Mutating a nanobody against ribulose-phosphate 3-epimerase

The target is ribulose-phosphate 3-epimerase, a pentose phosphate pathway enzyme, here from the Patescibacteria group. The site is a mostly helical surface where a phenylalanine and a leucine lie among charged and polar side chains.

Target sequence, possibly one domain of the protein: MLQIIPTVLEKNFDLVEERLEKIGGLSRWIQIDVIDGKFSYGKSFELELLNRLEKDLKRELLLDIHLMVKEPIKWIGKCNFVDANRLIGQVEMMGDRNDFVNMVKDNNMEVGLAFDIETKIEGVLPKDLDVVLLLARKSGFENFNFDEKIWEKLKKLKELRQTKSLKFKIGIDGGVGLEKVEKLEKMGVDIIYSGRNYIKIINDQNN

Starting nanobody (VHH): QVQLQESGGGLVQPGGSLRLSCAASGTNFSINFFGWYRQAPGKERELVASIADRRKTDYAESVEGRFTISRDNVKNTLYLQMNSLKPEDTAMYYCRDMTTDSWGQGTQVTVSS

Computed backbone of the complex, before any changes:
Amino acid sequence: MLQIIPTVLEKNFDLVEERLEKIGGLSRWIQIDVIDGKFSYGKSFELELLNRLEKDLKRELLLDIHLMVKEPIKWIGKCNFVDANRLIGQVEMMGDRNDFVNMVKDNNMEVGLAFDIETKIEGVLPKDLDVVLLLARKSGFENFNFDEKIWEKLKKLKELRQTKSLKFKIGIDGGVGLEKVEKLEKMGVDIIYSGRNYIKIINDQNN
Amino acid sequence: QVQLQESGGGLVQPGGSLRLSCAASGTNFSINFFGWYRQAPGKERELVASIADRRKTDYAESVEGRFTISRDNVKNTLYLQMNSLKPEDTAMYYCRDMTTDSWGQGTQVTVSS
Repeated sequence: MLQIIPTVLEKNFDLVEERLEKIGGLSRWIQIDVIDGKFSYGKSFELELLNRLEKDLKRELLLDIHLMVKEPIKWIGKCNFVDANRLIGQVEMMGDRNDFVNMVKDNNMEVGLAFDIETKIEGVLPKDLDVVLLLARKSGFENFNFDEKIWEKLKKLKELRQTKSLKFKIGIDGGVGLEKVEKLEKMGVDIIYSGRNYIKIINDQNN
Repeated sequence: QVQLQESGGGLVQPGGSLRLSCAASGTNFSINFFGWYRQAPGKERELVASIADRRKTDYAESVEGRFTISRDNVKNTLYLQMNSLKPEDTAMYYCRDMTTDSWGQGTQVTVSS
């Protein structure tokens, strides 16, 4: 039962609103990408401005916040301020993963860990994870191509989940074209996060 | 037609306290969300504290536990209580109606011995 979630990665809030107009009503889950300029080049829009969204629209949405930031645990307060529903933190500049997971859960949000294309799946995978997100390309504003190394990481992650009896959903993001969707589903991906290709993928899924 | 006027800045010794006020007019004060920003010499303006229409608040790490944002919907006034002030808190402080993107003129806070 594959889920397709649209992503929003924009440098200013006006562009966030434009993106939401295009994808409005097509998905209840929306992923907001956050870049702080310390984790990688560029800075996304000021997250607090999500409270400008119309009250009725915001009530209909479930917000998944993808934190491409230094020390994701320090962003939990801002995410709570905008009524986020799920936080996915990049592990590469994260401190203790259990601390992040526990604090997100204490704030009544779903929680995930994200791994960049070059980051090996090592270390602790806490039991309370809802999502593990694998990036099929380098995270950030740069629009790199889908990297075929992701297939080996996906296989390894599935083995680790089974071996340790973990229950998280497996998500993929990063240059996913329509031609990759069927293979990703057959390989056990639960969630495809999609930016520019979202509409094309959804239209194919609905025919 | 939104007008925001800050007051309450000044010179204070390290460890001291100040309370900033922002009087608002021409805005839907009880519904809109607000923030206090600061700008130190040679630095970019940064968000220090924010408050939504339901008293939901957030703080920059550098001020958490020392600063408290609040609002009085009867007086249409936003406040920033600043305790345990440090020299690093020296800056021009601005209030912002974050819903309408309206700014005040700022009030100076200087922390020095």

Every structure and outcome here is a computational prediction, untested by experiment. Numbering runs sequentially along each chain and follows no antibody scheme. Each mutant is made from, and compared with, the best design so far, called the parent.

The first mutant, D58A in CDR2, ranks far lower than the starting design. Binder Asp58 rests against target Gly77, Lys78 and Phe81, close to the like charge of Glu48. Alanine removes that charge, yet no reliable complex is predicted, and the contacts do not explain why.

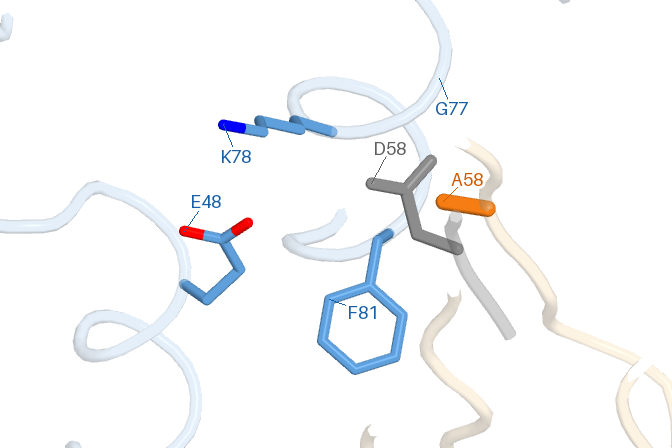
D58A beside target Glu48, Gly77, Lys78 and Phe81, with the old side chain gray, the new one orange and target residues blue. Dashes in these pictures mark polar contacts in a single prediction; the text goes by what most predictions agree on, which may be fewer bonds.

With S50N+R54Q+T99D+D101S, predicted affinity falls sharply. In the parent, Ser50 touches target Phe81, Arg54 has no steady partner, and Thr99 grazes target Arg52, with which Asp101 forms a salt bridge. The mutant cannot be placed with confidence. Losing the bridge may contribute, but the four effects are inseparable.

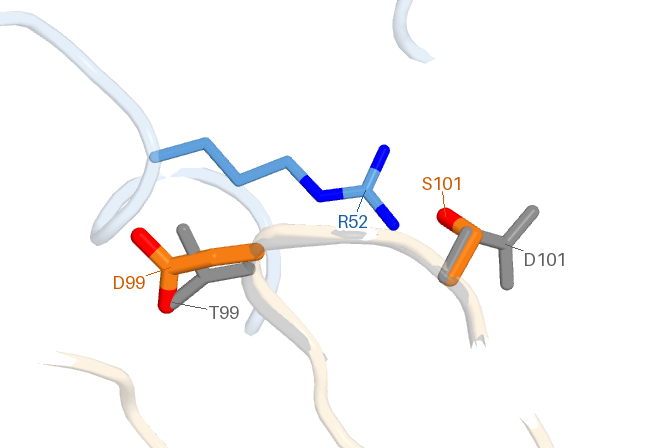
T99D and D101S near target Arg52, overlaid on the parent's pose.

D101Q alone is computed to be strongly unfavorable. Glutamine at this CDR3 position can hydrogen bond but has no charge to pair with target Arg52. The binding mode becomes uncertain, suggesting that the salt bridge matters.

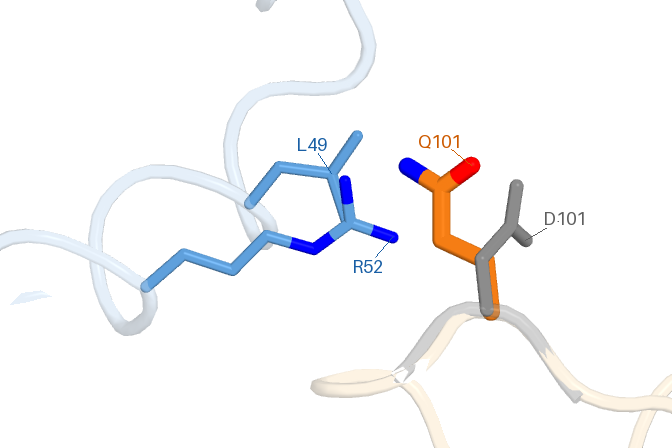
D101Q on the parent's pose, with target Leu49 and Arg52.

A52L+D58N+R96N+T99L is predicted to diminish binding greatly. It alters two binder residues lying against target Phe81, Ala52 and Asp58, and removes the charge that pairs binder Arg96 with target Glu46. No dependable structure emerges to show which change is costly.

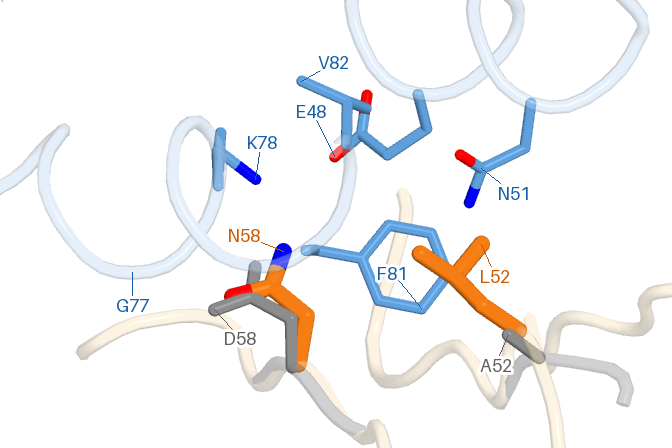
D58N and A52L on the parent's pose, near target Glu48, Asn51, Lys78 and Phe81.

With D58L, computed binding goes up. Binder Leu58 keeps the contacts with target Gly77, Lys78 and Phe81 and now also lies against Glu48. A nonpolar side chain plausibly relieves repulsion between the two acids while still covering the aromatic ring. This mutant becomes the parent.

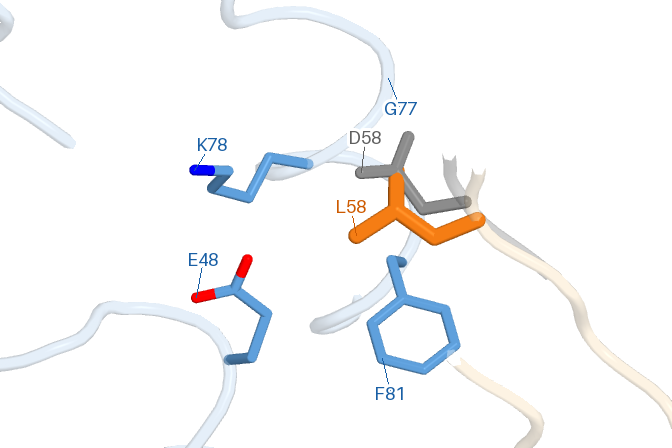
D58L among target Glu48, Gly77, Lys78 and Phe81.

M98Y in CDR3 leaves predicted affinity about level. Tyrosine preserves the backbone hydrogen bond to target Arg52 and reaches target Glu48. Binder Phe33 trades target Leu49 for Phe81, while binder Leu47 and Glu44 lose target Glu48 and Lys43, respectively. Gains and losses seem to cancel, and Met98 stays.

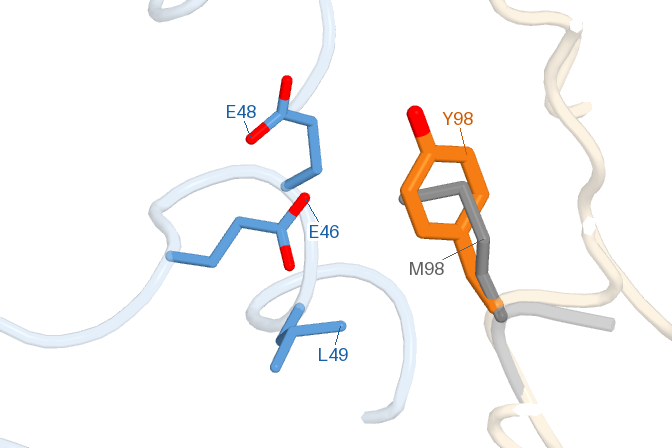
M98Y with target Glu46, Glu48 and Leu49.

L58R ranks far lower than the parent. Leucine's nonpolar contacts give way to a long, positive side chain, and the predicted complex is unreliable. Arginine could in principle pair with target Glu48, but it may be crowded or repelled by target Lys78.

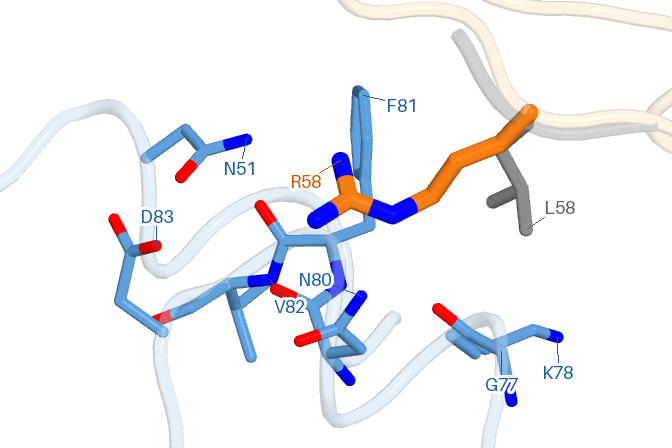
L58R superimposed on the parent's pose, near target Gly77, Lys78, Phe81 and Asp83.

Computed binding goes down steeply with K56E in CDR2. Binder Lys56 hydrogen bonds to the backbone of target Asn80, lies along Phe81 and forms a salt bridge with Asp83. Glutamate cannot donate that hydrogen bond and would face a like charge, which probably explains why no convincing complex forms.

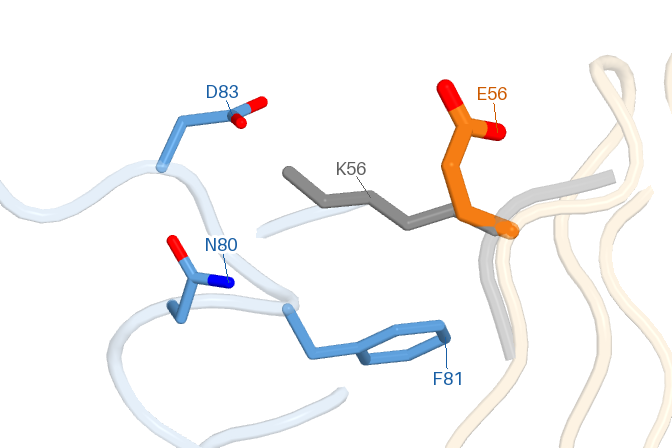
K56E on the parent's pose, with target Asn80, Phe81 and Asp83.

The neighboring mutation T57Y is computed to be roughly neutral. Threonine and tyrosine both merely brush target Phe81, so the larger ring adds no evident contact. The parent is kept.

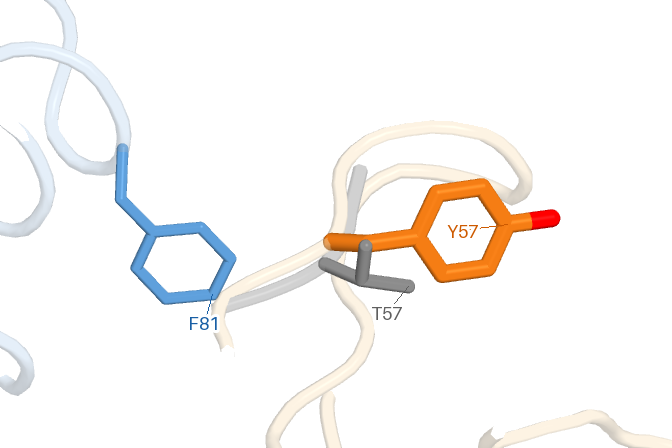
T57Y beside target Phe81.

For A52N+D53S+L58F+T99D, predicted affinity falls a long way. The parent's Ala52 and Leu58 meet target Phe81, its Asp53 skims target Lys55, and its Thr99 makes a backbone hydrogen bond to target Arg52. The mutant has no well-defined placement. Phenylalanine may be too bulky at position 58, but no mutation is isolated.

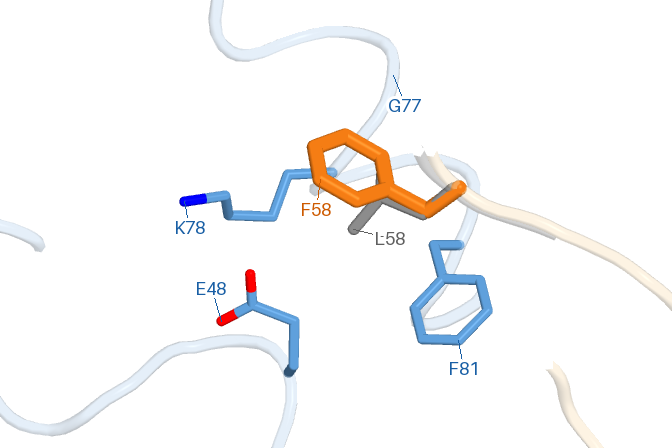
L58F overlaid on the parent's pose, among target Glu48, Gly77, Lys78 and Phe81.

T57D is predicted to diminish binding severely. Binder Thr57 hardly reaches target Phe81, so its contacts do not explain why the modelled complex becomes uncertain.

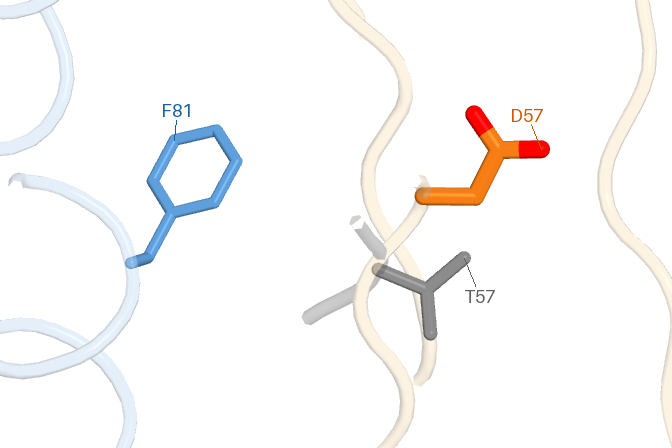
T57D beside target Phe81.

S50G+R54I+T57E+L58M ranks about even with the parent and is not kept. Binder Gly50 loosens contact with target Phe81, Ile54 gives up a marginal contact with target Asp83, and Met58 holds only target Lys78 and Phe81. Binder Phe33 exchanges target Glu48 for Phe81. Glu57 remains peripheral, and its tolerance here suggests that charge alone does not account for T57D.

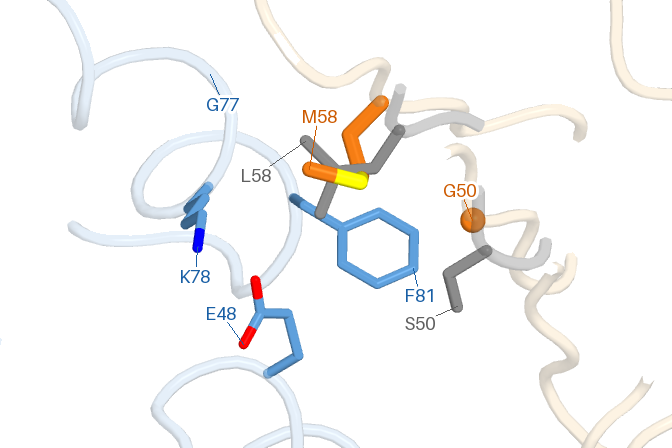
L58M and S50G with target Glu48, Gly77, Lys78 and Phe81.

S50L+D53N+R96F+D101T is computed to be highly unfavorable. It adds bulk beside target Phe81 and removes both CDR3 salt bridges, from Arg96 to target Glu46 and from Asp101 to target Arg52. No trustworthy pose remains. Given D101Q, losing the aspartate might suffice, so the value of Arg96 is unresolved.

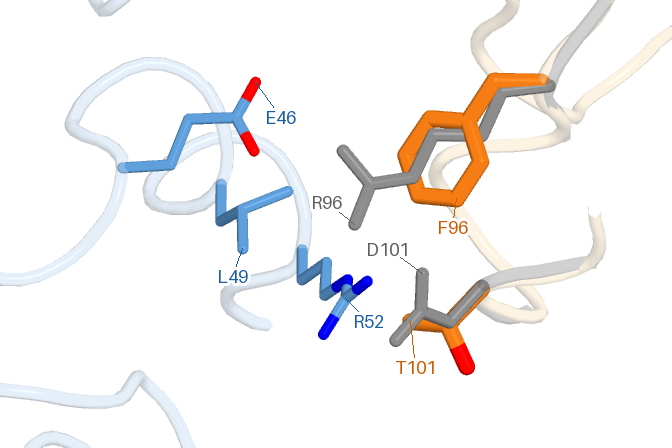
R96F and D101T on the parent's pose, with target Glu46, Leu49 and Arg52.

F34Y+A52N+R55G+T57Y is predicted to boost binding. Where binder Ala52 only touches target Phe81, Asn52 adds hydrogen bonds to that residue's backbone and to target Asn51. Binder Arg54 also bonds to Asn51, although it approaches the like charge of target Lys58. Binder Phe33 gains contact with Phe81, and Glu44 loses its bridge to target Lys43.

Binder positions 34 and 55 have no steady target contact before or after, and 57 stays marginal. Asn52 is therefore the likeliest contributor, but it is not tested alone and also occurs in an earlier, unfavorable combination. All four mutations pass into the new parent.

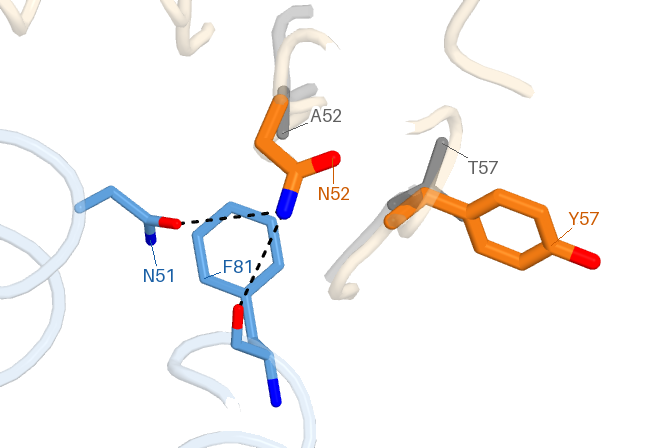
A52N and T57Y with target Asn51 and Phe81.

With L58A, predicted affinity rises. Binder Ala58 keeps target Lys78 and Phe81 but releases Glu48 and Gly77. In the framework, Tyr37 and Glu61 gain packing against target Glu46 and Lys74, respectively, while binder Phe33 loses target Glu48 and Thr99 loses its bond to target Arg52. The smaller residue may let the nanobody settle differently. Alanine here is strongly unfavorable in the starting design, so its effect evidently depends on the surrounding sequence. This mutant becomes the parent.

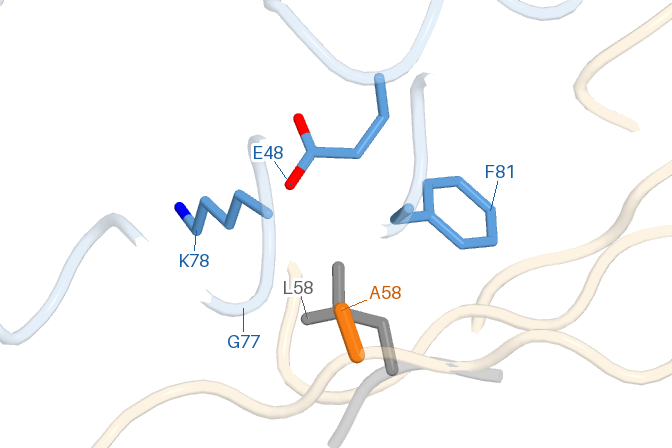
L58A among target Glu48, Gly77, Lys78 and Phe81.

F33Y in CDR1 ranks much lower. Binder Phe33 nestles among target Leu49, Asn51, Arg52 and Phe81, whereas the mutant has no reliable fit. The added hydroxyl may lack room or a hydrogen bonding partner.

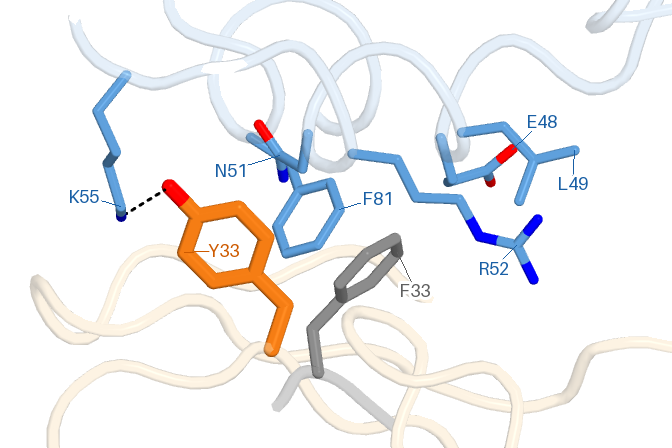
F33Y with nearby target residues, including Leu49, Asn51, Arg52 and Phe81.

With M98F, computed binding goes down sharply. Binder Phe98 retains the backbone hydrogen bond to target Arg52 but meets Glu48 and Phe81 in place of Leu49. Although binder Ala58 and Asp101 gain some packing, Phe33 loses target Leu49, Arg52 and Phe81. The new ring appears to displace Phe33. The roughly neutral M98Y, made in an earlier parent, disturbs that residue less.

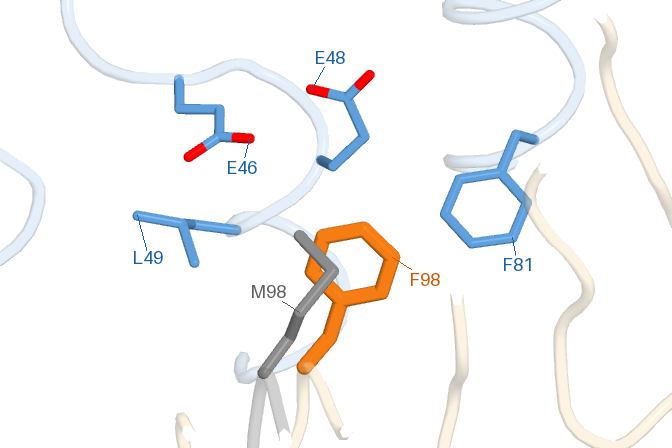
M98F with target Glu46, Glu48, Leu49 and Phe81.

The best design is the L58A mutant, which carries F34Y+A52N+R55G+T57Y+D58A relative to the start. It ranks far higher than the starting nanobody, and its interface is predicted with confidence.

Final sequence: QVQLQESGGGLVQPGGSLRLSCAASGTNFSINFYGWYRQAPGKERELVASINDRGKYAYAESVEGRFTISRDNVKNTLYLQMNSLKPEDTAMYYCRDMTTDSWGQGTQVTVSS

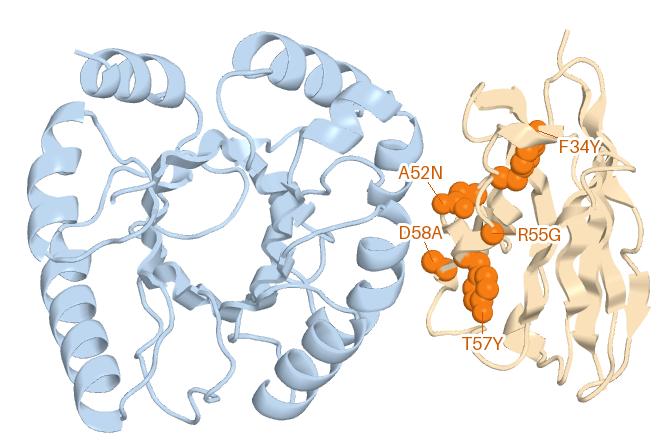
The final complex, with the target pale blue, the binder pale orange and side chains that differ from the start as orange spheres.

The predictions favor a binder that surrounds target Phe81 and pairs with the charges nearby. Phenylalanine at binder position 33 spans target Leu49, Asn51, Arg52 and Phe81, with flexible Met98 also covering Leu49. Single mutations support lysine at 56, facing target Asn80 and Asp83, and aspartate at 101, facing target Arg52. Binder Asn52 bonded to target Asn51, and binder Tyr37 and Arg96 against target Glu46, fit the same pattern, though their separate contributions are unknown.

At binder position 58 the predictions prefer a nonpolar, nonaromatic residue, leucine or alanine according to the background. They disfavor arginine there, aspartate at 57, charge reversal at 56, loss of charge at 101, a hydroxyl on the ring at 33, and a side chain at 98 that dislodges that ring.